# Designing against Trp146: a minibinder for a Dipteronia RNase H domain

Trp146 is the residue to know on this site. It lies on a strand of the target running Ala144-Phe145-Trp146-Met147, a greasy stretch flanked by acidic loops: Glu142 and Glu143 before it, Glu148 and Glu149 after it. A neighbouring helix adds Leu67, Met70, Asp71 and Cys72. A binder here has to satisfy both oily surface and negative charge.

The target is an RNase H type-1 domain-containing protein from Dipteronia; such domains are best known for cutting the RNA strand of RNA-DNA hybrids.

Target sequence: MKNVMLYAPDQYKTNCCSVFDRGKGRIGFGIIIRNSKGEIMASSAQFIEARFSIKMSQLLAIKRSILFGMDCGLAPNTVEINESVSVNWLSSGSHKDSEYGVILDEIDDLMHSGDRIVFCGIPKRANMPAIALAKEALKISEEAFWMEECPPFINDIVKADKPM

The binder is a 91-residue helical minibinder.

Starting binder sequence: MREKLKEGFEKVLEIAEDNKKKREGGQRPPVKQDGFDRAKELAEELIRRGVTLDDLDEVFREFAKEHPDKESRMMGRLFLALLRVADRKAR

Co-folded model of the target and the binder:
Amino acid sequence: MKNVMLYAPDQYKTNCCSVFDRGKGRIGFGIIIRNSKGEIMASSAQFIEARFSIKMSQLLAIKRSILFGMDCGLAPNTVEINESVSVNWLSSGSHKDSEYGVILDEIDDLMHSGDRIVFCGIPKRANMPAIALAKEALKISEEAFWMEECPPFINDIVKADKPM
Amino acid sequence: MREKLKEGFEKVLEIAEDNKKKREGGQRPPVKQDGFDRAKELAEELIRRGVTLDDLDEVFREFAKEHPDKESRMMGRLFLALLRVADRKAR
């Protein structure tokens, strides 16, 4: 291979979350990527101006988190979200014939484009950095991301967080 | 196209140096990573001009070898990610 990986081989764990601003019709997405040592490699605060169902918003958070990791050269091995139904659907391949079929197919294509991705539902208390990023996304005028640096507004939350 | 990517990374070096000066002076933006908006504008301009990313990994590796300091490496990786985002959005 002429070009080696941009980072040394590692296992990346991505946490994601979506939150709503009911008044403005905005959905915020928080994404944080850690290496096997738990070090923050990248994070993002993203948003869309739309009113989607809770389920669609959670699936969009998953899709955006995988794409973000791929763009950063940090494609995930594990994606964690504080929600279990979407994780079960992705793991089982169910609900492809529902209104969610298109986004489920898109995520399925992404999860098979490289290394296999495992999806995990986790408790909210284990996903607080992603939640904080999603909430910040409701306040910003442009999407943002940070490379190899902890966003300063989540520093205390990250110090308290020990994802498994 | 490779030459235009190299020129882009040389401009990123200027951003990295400005970031170092801000850190030494104790000034930092409260939310965005230092130099984010400048790097984004540069990446979007290159994609609008039709620069392709076929050589991106090789050009970045050369840049990182020549400029191993933390700030240059970090800004280079930010710029690389911004290029990929801009390229995907342009398709």
């Amino acid at each position: 291979m002429k070009n080696v990986m941009l980072y040394a081989p590692d296992q990346y764990k991505t946490n994601c979350c979506s939150v709503f601003d009911r008044g403005k019709g905005r959905i915020g997405f928080g994404i944080i990527i850690r290496n096997s040592k738990g070090e923050i490699m990248a994070s993002s605060a993203q948003f869309i101006e739309a009113r989607f169902s809770i389920k669609m918003s959670q699936l969009l958070a998953i899709k955006r988190s995988i794409l973000f990791g791929m763009d950063c050269g940090l494609a995930p091995n594990t994606v964690e979200i504080n929600e279990s139904v979407s994780v079960n659907w992705l793991s089982s391949g169910s609900h492809k014939d529902s209104e969610y079929g298109v986004i489920l197919d898109e995520i399925d294509d992404l999860m098979h484009s490289g290394d296999r991705i495992v999806f995990c539902g986790i408790p909210k208390r284990a996903n607080m950095p992603a939640i904080a990023l999603a909430k910040e996304a409701l306040k910003i005028s442009e999407e943002a991301f940070w490379m190899e640096e902890c966003p300063p507004f989540i520093n205390d939350i990250v110090k308290a967080d020990k994802p498994m | 196209m490779r030459e235009k990517l190299k020129e882009g990374f040389e401009k990123v070096l200027e951003i990295a140096e400005d970031n170092k000066k801000k850190r030494e002076g104790g000034q930092r933006p409260p939310v965005k990573q230092d130099g984010f908006d400048r790097a984004k504008e540069l990446a979007e301009e290159l994609i609008r001009r039709g620069v392709t990313l076929d050589d991106l990994d090789e050009v970045f590796r050369e840049f990182a070898k020549e400029h191993p300091d933390k700030e240059s490496r970090m800004m280079g990786r930010l710029f690389l990610a911004l290029l990929r985002v801009a390229d995907r959005k342009a398709r």

In the starting model, helix 4 of the binder lay over the strand and the neighbouring helix. Its Leu78, Ala81 and Leu82 met Phe145, while Arg73, Arg77, Arg84 and Arg88 reached acidic residues or backbone. The loop before helix 2 ran along Trp146, with Gln33 beside it, and Phe36 on helix 2 covered Ala144 and Phe145.

Structures and binding effects here are all a prediction model's plausible guesses; none was measured. Each trial was compared with the parent sequence, the best design up to that point.

## 1. Gln33→Lys, Glu58→Gln, Phe60→Ile

Binder Gln33, in the loop, packed against Trp146 and Glu149 of the target, and its side chain hydrogen-bonded to the backbone of Met147. On helix 3, Glu58 had no steady contact and Phe60 only grazed Leu6.

Predicted binding change for the three mutations: a large decrease. The parent sequence stayed in place. The model settled on no reliable placement, so no new contacts can be read. Losing the Gln33 amide may have mattered, since lysine cannot replace all of its polar character, but the trial does not separate the three.

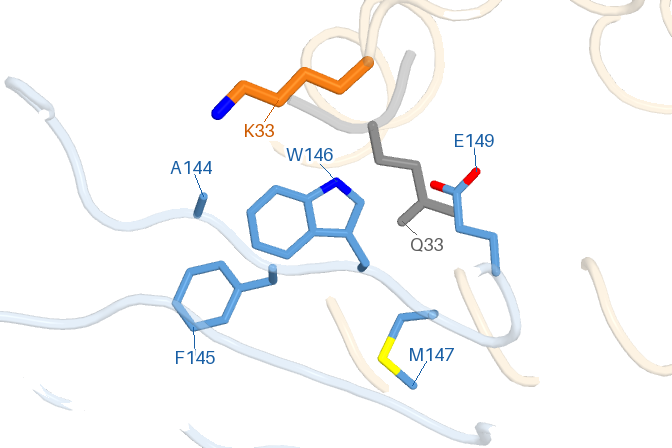
Gln33→Lys in close-up, with the old side chain in gray, the new one in orange and target residues Ala144, Phe145, Trp146, Met147 and Glu149 in blue. Here and below, any dashes link polar atoms that lie close in one sampled model; some don't hold up in repeat predictions, and the text doesn't count them.

## 2. Pro30→Ala, Leu82→His

Pro30, in the binder's loop, was only marginally in touch with target Pro152. Leu82, on helix 4, packed against Phe145.

With these mutations, the binder's predicted hold on the target loosened greatly, and the parent sequence was kept. The variant's position was too uncertain to interpret. A likely reason is that histidine is more polar than leucine and suits the oily surface of Phe145 less well.

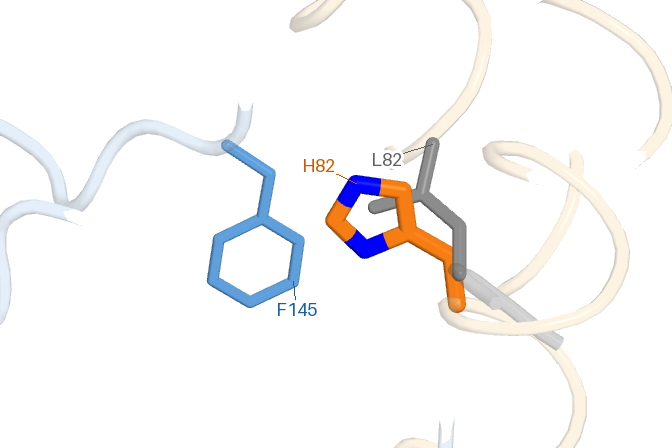
Leu82→His in close-up, with target residue Phe145.

## 3. Asp57→Leu, Arg73→Glu, Arg77→Tyr

Asp57, on helix 3, packed against target Leu6. On helix 4, Arg73 formed a salt bridge with Glu148. Arg77 did too, while also packing on Tyr7 and hydrogen-bonding to the backbone of Leu6.

The triple variant was a drop: predicted to bind the target far worse, so the parent sequence remained. No trustworthy arrangement emerged. Glutamate at 73 would put negative charge near Glu148, and tyrosine at 77 gives up a positive charge; together these plausibly undercut the contact.

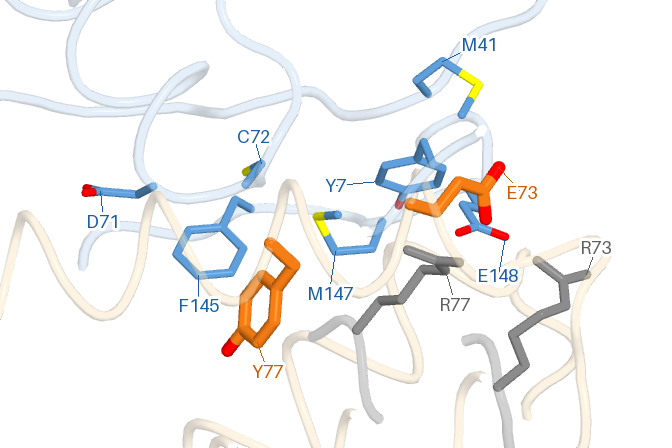
Arg77→Tyr and Arg73→Glu, with the variant laid onto the earlier design's pose and target residues including Tyr7, Asp71, Phe145, Met147 and Glu148.

## 4. Lys32→His, Leu78→Met, Ala81→Val

Lys32, in the loop, formed a salt bridge with target Glu142. Leu78 packed on Phe145 and Met147, and Ala81 on Cys72 and Phe145.

Together the mutations left predicted binding about unchanged, and the parent sequence was not replaced. His32 now lay against Trp146, Met78 kept Phe145 but not Met147, and Val81 touched Asp71, Cys72, Phe145 and Met147. Elsewhere, Arg23 lost its salt bridge with Glu149, the Val31 backbone its hydrogen bond to Trp146, and Gln33 its packing on Trp146. The larger valine's added contacts may have offset those losses.

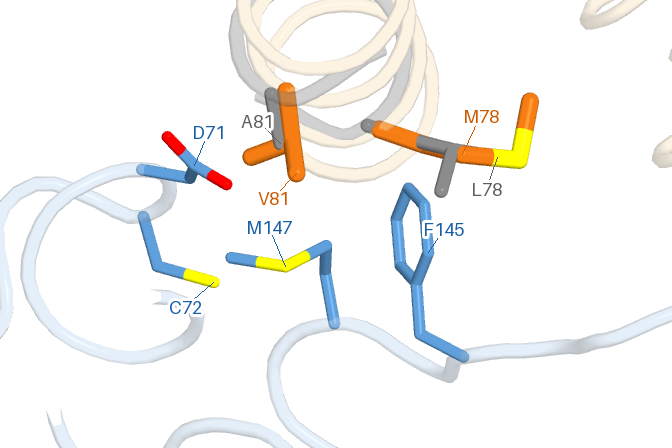
Ala81→Val and Leu78→Met in close-up, with target residues Asp71, Cys72, Phe145 and Met147.

## 5. Lys40→Thr, Leu78→Ala

Lys40, on helix 2, formed a salt bridge with target Glu142. Leu78 again covered Phe145 and Met147.

The pair made predicted binding much weaker, leaving the parent sequence as it was. The model gave no dependable pose. Threonine carries no charge for Glu142, and alanine offers far less oily surface than leucine; either loss, or both, could be responsible.

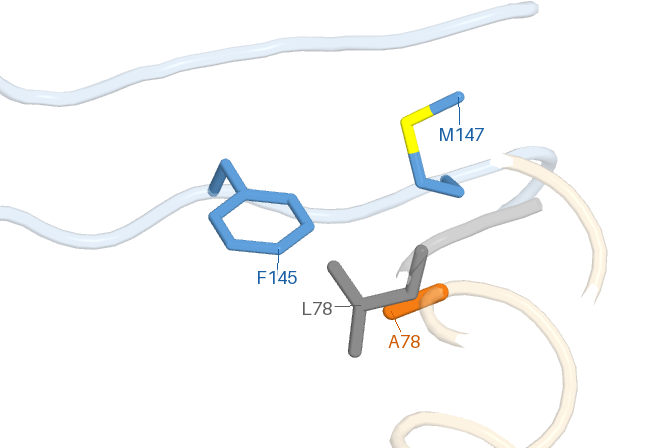
Leu78→Ala in close-up, with target residues Phe145 and Met147.

## 6. Lys32→Arg, Arg61→Ser, Leu78→Met

Lys32 held its salt bridge with target Glu142, and Leu78 its packing on Phe145 and Met147. Arg61, on helix 3, came only just within reach of Val4.

Note on this trio: predicted binding went down, by a large margin, and the parent sequence carried on. The predicted placement was again unreliable. The contacts do not explain the size of the fall: arginine keeps the charge at 32, and Met78 had been part of a neutral set in trial 4.

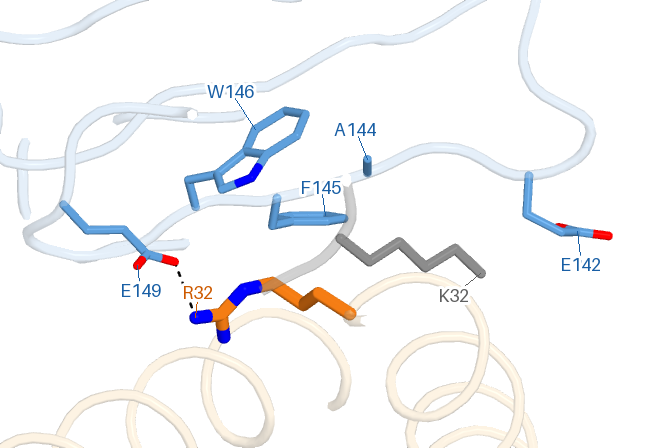
Lys32→Arg in close-up, with target residues Glu142, Ala144, Phe145, Trp146 and Glu149.

## 7. Pro30→Met, Met74→Asn, Arg88→Thr

Pro30 had its slight contact with target Pro152. On helix 4, Met74 packed on Glu148, and Arg88 formed a salt bridge with Asp71.

The predicted binding change was a plain decrease, and the parent sequence stood. No pose was firm enough to show replacement contacts. Threonine cannot pair its charge with Asp71 as arginine does, which may have contributed.

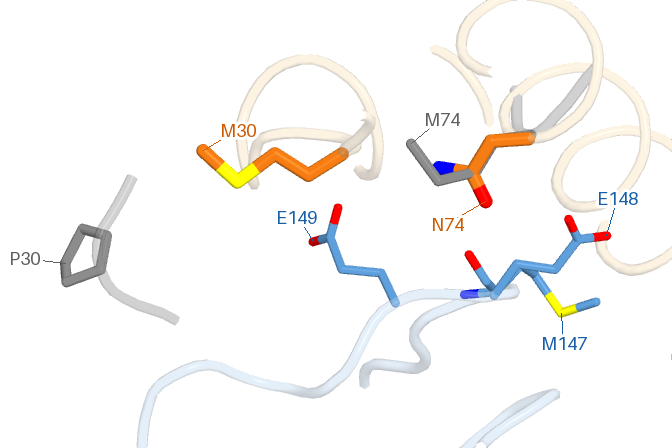
Met74→Asn and Pro30→Met, with the variant laid onto the earlier design's pose and target residues Met147, Glu148 and Glu149.

## 8. Glu58→Ala, Arg77→Glu

Glu58 had no steady target contact. Arg77 had its salt bridge with Glu148, its packing on Tyr7 and its hydrogen bond to the backbone of Leu6.

With both mutations, the predicted hold on the target loosened, and the parent sequence was retained. The binder adopted a different pose: Glu77 packed on target Met41 and hydrogen-bonded to Tyr12, but sat near the like charge of Asp10. Reversing the charge at 77 probably made the original position beside Glu148 unfavourable.

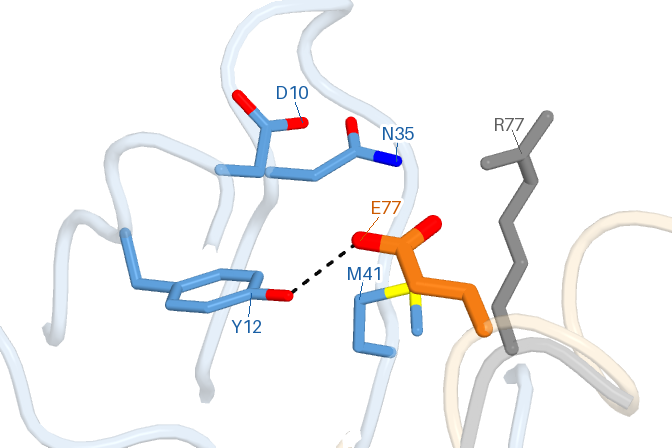
Arg77→Glu, with the old binder laid onto the new pose and target residues Asp10, Tyr12, Asn35 and Met41.

## 9. Phe36→His, Leu78→Phe

Phe36, on helix 2, packed on target Ala144 and Phe145. Leu78, on helix 4, covered Phe145 and Met147.

The double variant was another drop, predicted to bind far worse; the parent sequence was unchanged. Its pose could not be trusted. Histidine is aromatic but more polar than phenylalanine, perhaps a poorer match for this oily patch, though the change at 78 may also have counted.

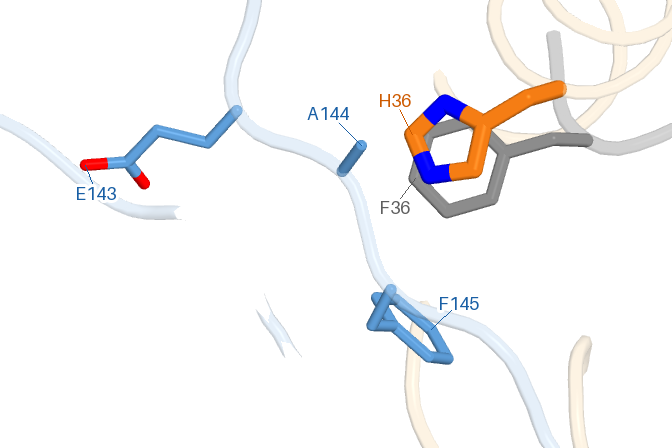
Phe36→His in close-up, with target residues Glu143, Ala144 and Phe145.

## 10. Arg23→His, Asp57→Tyr, Lys89→Asp

Arg23, on helix 1, formed a salt bridge with target Glu149. Asp57 packed on Leu6, and Lys89, late in helix 4, made faint contact with Glu143.

These mutations greatly weakened predicted binding, and the parent sequence stayed. The model could not place the variant convincingly. Two of the changes reduce positive charge facing an acidic target surface, a plausible cause.

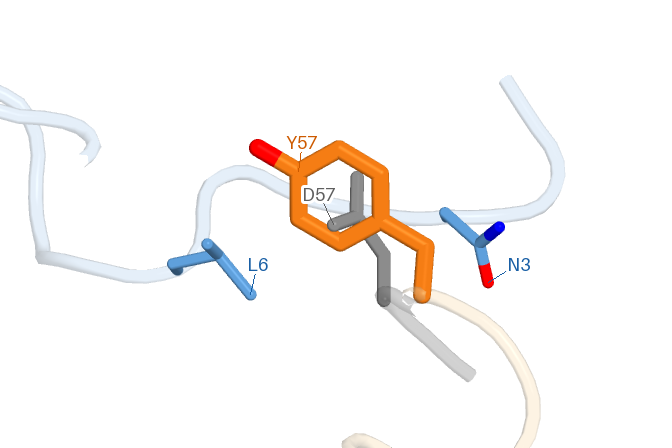
Asp57→Tyr, with the variant laid onto the earlier design's pose and target residues Asn3 and Leu6.

## 11. Arg77→Phe, Leu80→Phe, Arg84→Tyr

Arg77 contacted target Leu6, Tyr7 and Glu148. Leu80 packed on Leu6, and Arg84 packed on Asp71 while hydrogen-bonding to its backbone.

The set made predicted binding much weaker, so the parent sequence held. No confident contacts replaced the old ones. Two arginines gave way to uncharged aromatics, which cannot form a salt bridge with Glu148 or offer positive charge near Asp71.

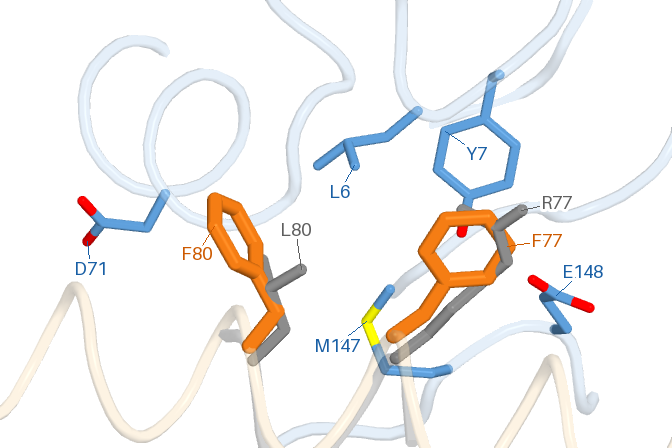
Arg77→Phe and Leu80→Phe, with the variant laid onto the earlier design's pose and target residues Leu6, Tyr7, Asp71, Met147 and Glu148.

## 12. Gln33→Arg, Glu58→Val, Arg88→Pro

Gln33 packed on target Trp146 and Glu149 and bonded to the Met147 backbone. Glu58 touched nothing steadily, and Arg88 paired with Asp71.

Note on the trio: predicted binding went down sharply, and the parent sequence remained. The pose was unresolved. Proline tends to disturb helices and carries no charge for Asp71; loss of the Gln33 amide is another candidate, as in trial 1.

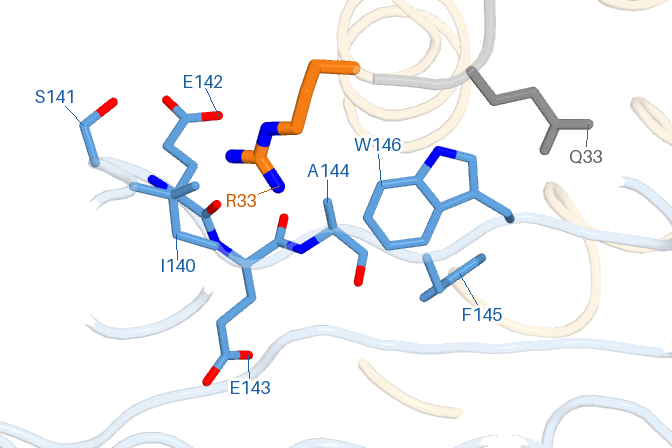
Gln33→Arg, with the variant laid onto the earlier design's pose and target residues including Glu142, Glu143, Phe145 and Trp146.

## 13. Ala64→Val, Met74→Lys, Val85→Gln

Ala64, on helix 3, had no steady target contact. On helix 4, Met74 packed on target Glu148 and Val85 on Asp71.

The predicted binding change was a large increase, and this variant became the parent sequence. Lys74 kept Glu148 and added a salt bridge with Glu149; Gln85 hydrogen-bonded to Glu143 and packed on Phe145. Gln33 gained a hydrogen bond to Glu149, and Arg77 exchanged its packing on Tyr7 for a hydrogen bond to the Cys72 backbone. Polar and positive groups facing glutamates probably helped, but the three mutations cannot be ranked.

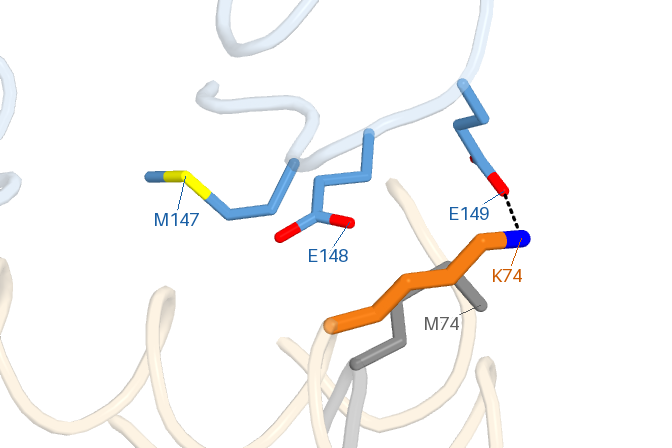
Met74→Lys in close-up, with target residues Met147, Glu148 and Glu149.

## 14. Lys40→Pro, Leu78→Phe

In the new parent sequence, Lys40 still paired with target Glu142, and Leu78 still packed on Phe145 and Met147.

With the two mutations, the predicted hold on the target loosened, and the parent sequence was kept. Phe78 held both of leucine's contacts, whereas Pro40 touched nothing. Lys32 also lost Glu142, and the Val31 backbone lost Trp146. Loss of positive charge around Glu142 is the likelier reason, without clearing Phe78.

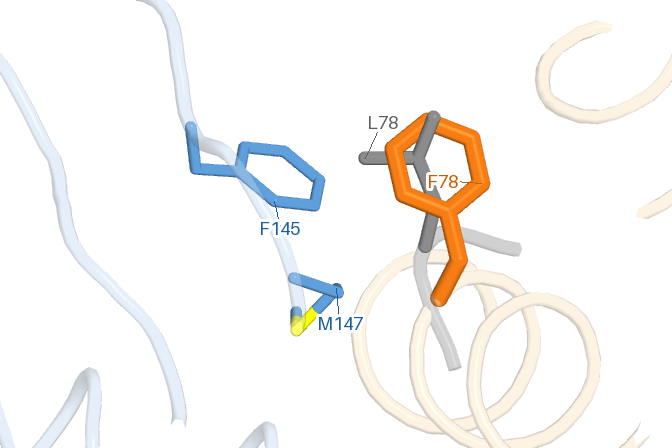
Leu78→Phe in close-up, with target residues Phe145 and Met147.

## 15. Arg73→Ala, Arg77→Glu

Both arginines formed salt bridges with target Glu148. Arg77 also packed on Cys72, Leu74 and Met147 and hydrogen-bonded to the Cys72 backbone.

The pair was a drop, predicted to bind far worse, and the parent sequence stood. The binder moved to a different pose, where Glu77 packed on Met41 and hydrogen-bonded to Tyr12 and Asn35, near the like charges of Asp10 and Glu39. Ala73 had no steady contact. Removing both positive partners of Glu148 plausibly destabilised the original arrangement.

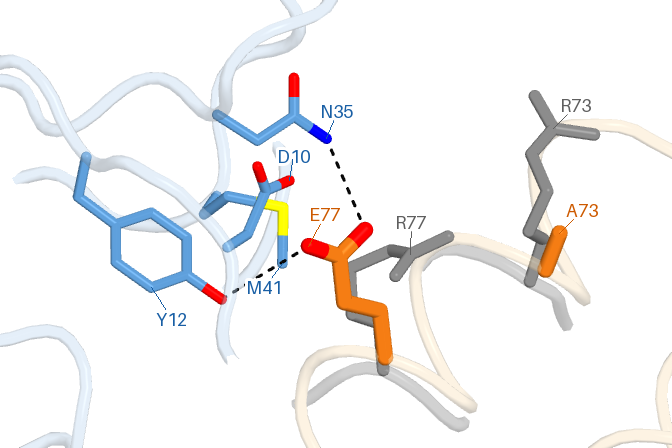
Arg77→Glu and Arg73→Ala, with the old binder laid onto the new pose and target residues Asp10, Tyr12, Asn35 and Met41.

## 16. Pro30→Val, Asp37→Arg, Lys70→Tyr

Pro30 just brushed target Pro152. Asp37, on helix 2, sat near the like charge of Glu142, and Lys70, on helix 4, was at the edge of Glu148.

Together these mutations weakened predicted binding, and the parent sequence stayed. Arg37 gained a salt bridge with Glu142 and Tyr70 a hydrogen bond to Glu148, yet the pose shifted. Lys32 lost Glu142 and the Val31 backbone lost Trp146. Arg37 may simply have displaced Lys32 from a shared partner.

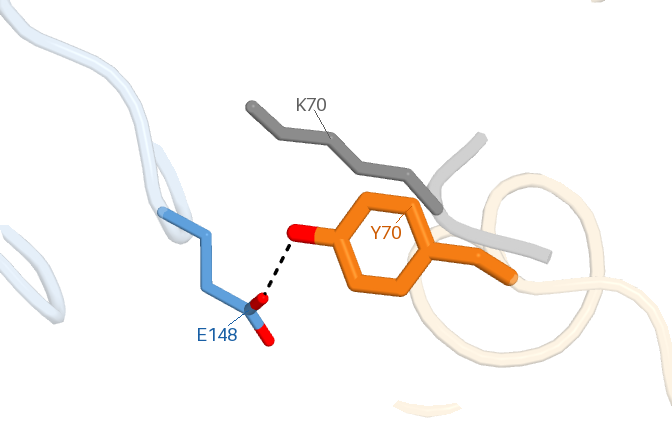
Lys70→Tyr in close-up, with target residue Glu148.

## 17. Pro30→Asp, Phe60→Tyr

Pro30 remained at the margin near target Pro152, and Phe60, on helix 3, had no steady contact.

The pair made predicted binding plainly stronger, and the variant became the parent sequence. Asp30 was as marginal as proline had been, and Tyr60 still made no steady contact. The contacts therefore do not explain the gain, nor which mutation brought it.

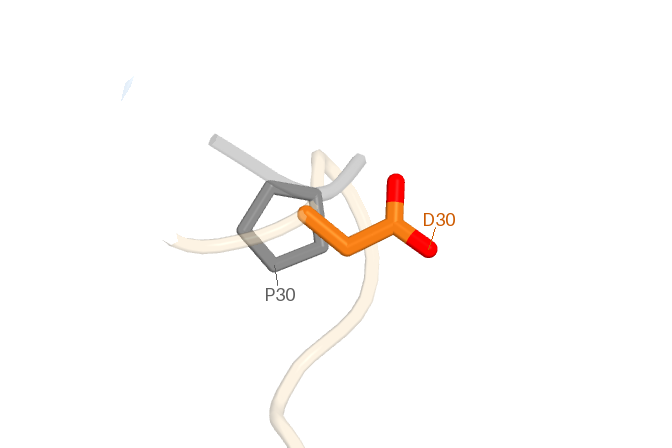
Pro30→Asp in close-up, with no target residue near enough to be drawn.

## 18. Arg84→Tyr, Gln85→Met

Arg84 packed on target Asp71 and hydrogen-bonded to the backbone of Met70 and Asp71. Gln85 hydrogen-bonded to Glu143 and packed on Phe145.

Note on this pair: predicted binding went down, by a large margin, and the parent sequence was retained. The pose shifted: Tyr84 moved to Asn3 and Val4, while Met85 packed on Phe68, Asp71 and Phe145. Lys32 swapped Glu142 for Glu149, and the Val31 backbone lost Trp146. Met85's oily contacts apparently did not compensate for the lost polar ones.

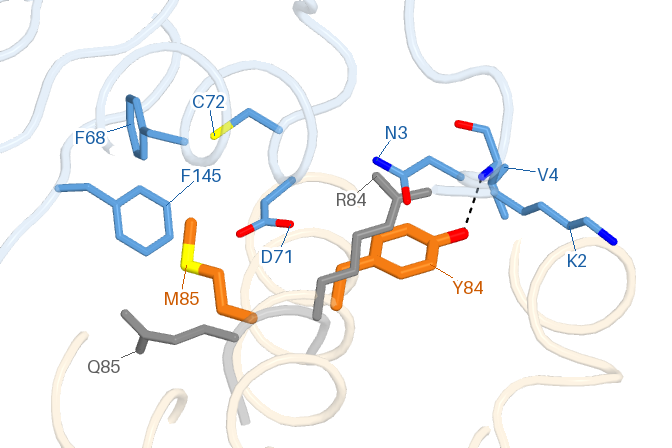
Arg84→Tyr and Gln85→Met in close-up, with target residues including Asn3, Val4, Phe68, Asp71 and Phe145.

## The best design

The overall best was the variant from trial 17, predicted to bind far better than the start. It carries Pro30→Asp, Phe60→Tyr, Ala64→Val, Met74→Lys and Val85→Gln, and its interface is modelled with confidence.

Final binder sequence: MREKLKEGFEKVLEIAEDNKKKREGGQRPDVKQDGFDRAKELAEELIRRGVTLDDLDEVYREFVKEHPDKESRKMGRLFLALLRQADRKAR

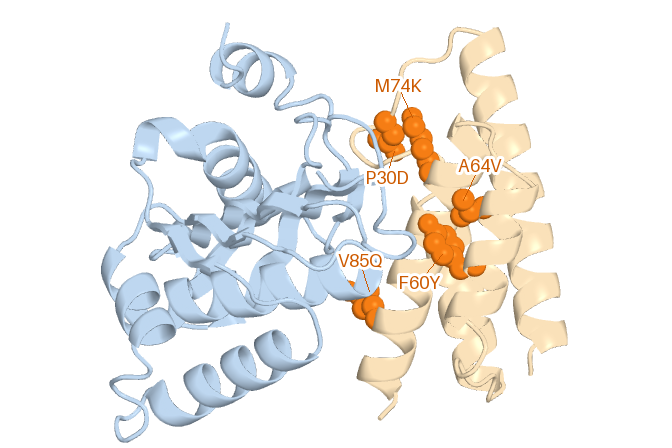
The whole final complex, with the target in pale blue, the binder in pale orange and the side chains that differ from the start as orange spheres.

## What this target wants from a binder

The predictions favor an oily core edged with positive charge. Opposite Phe145, the core wants Phe36, Leu78 and Leu82. Histidine at 36 or 82 and alanine at 78 all appeared in failing sets. Methionine at 78 was neutral in one set and poor in another; phenylalanine there failed twice, always in company. Position 81 is small but seems to tolerate valine.

Around the core, the acidic residues call for basic partners: Lys32 and Lys40 for Glu142, Arg23 and Lys74 for Glu149, Arg77 for Glu148, and Arg88 for Asp71. Position 77 gives the most repeated warning: tyrosine, phenylalanine and glutamate all fared badly, and glutamate twice came with a different pose. Arg84 matters for the backbone at Met70 and Asp71, and tyrosine failed there twice. More charge is not automatically better, as Arg37 showed when Lys32 lost its partner.

Beside Trp146, the predictions favor keeping Gln33, since lysine and arginine both came with large losses. At 85, glutamine looks better suited than valine or methionine, having both Glu143 and Phe145 within reach. Most mutations were tested in groups, so these are leanings, not isolated effects. The gain that came with Asp30 and Tyr60 is a reminder that direct contacts do not account for everything.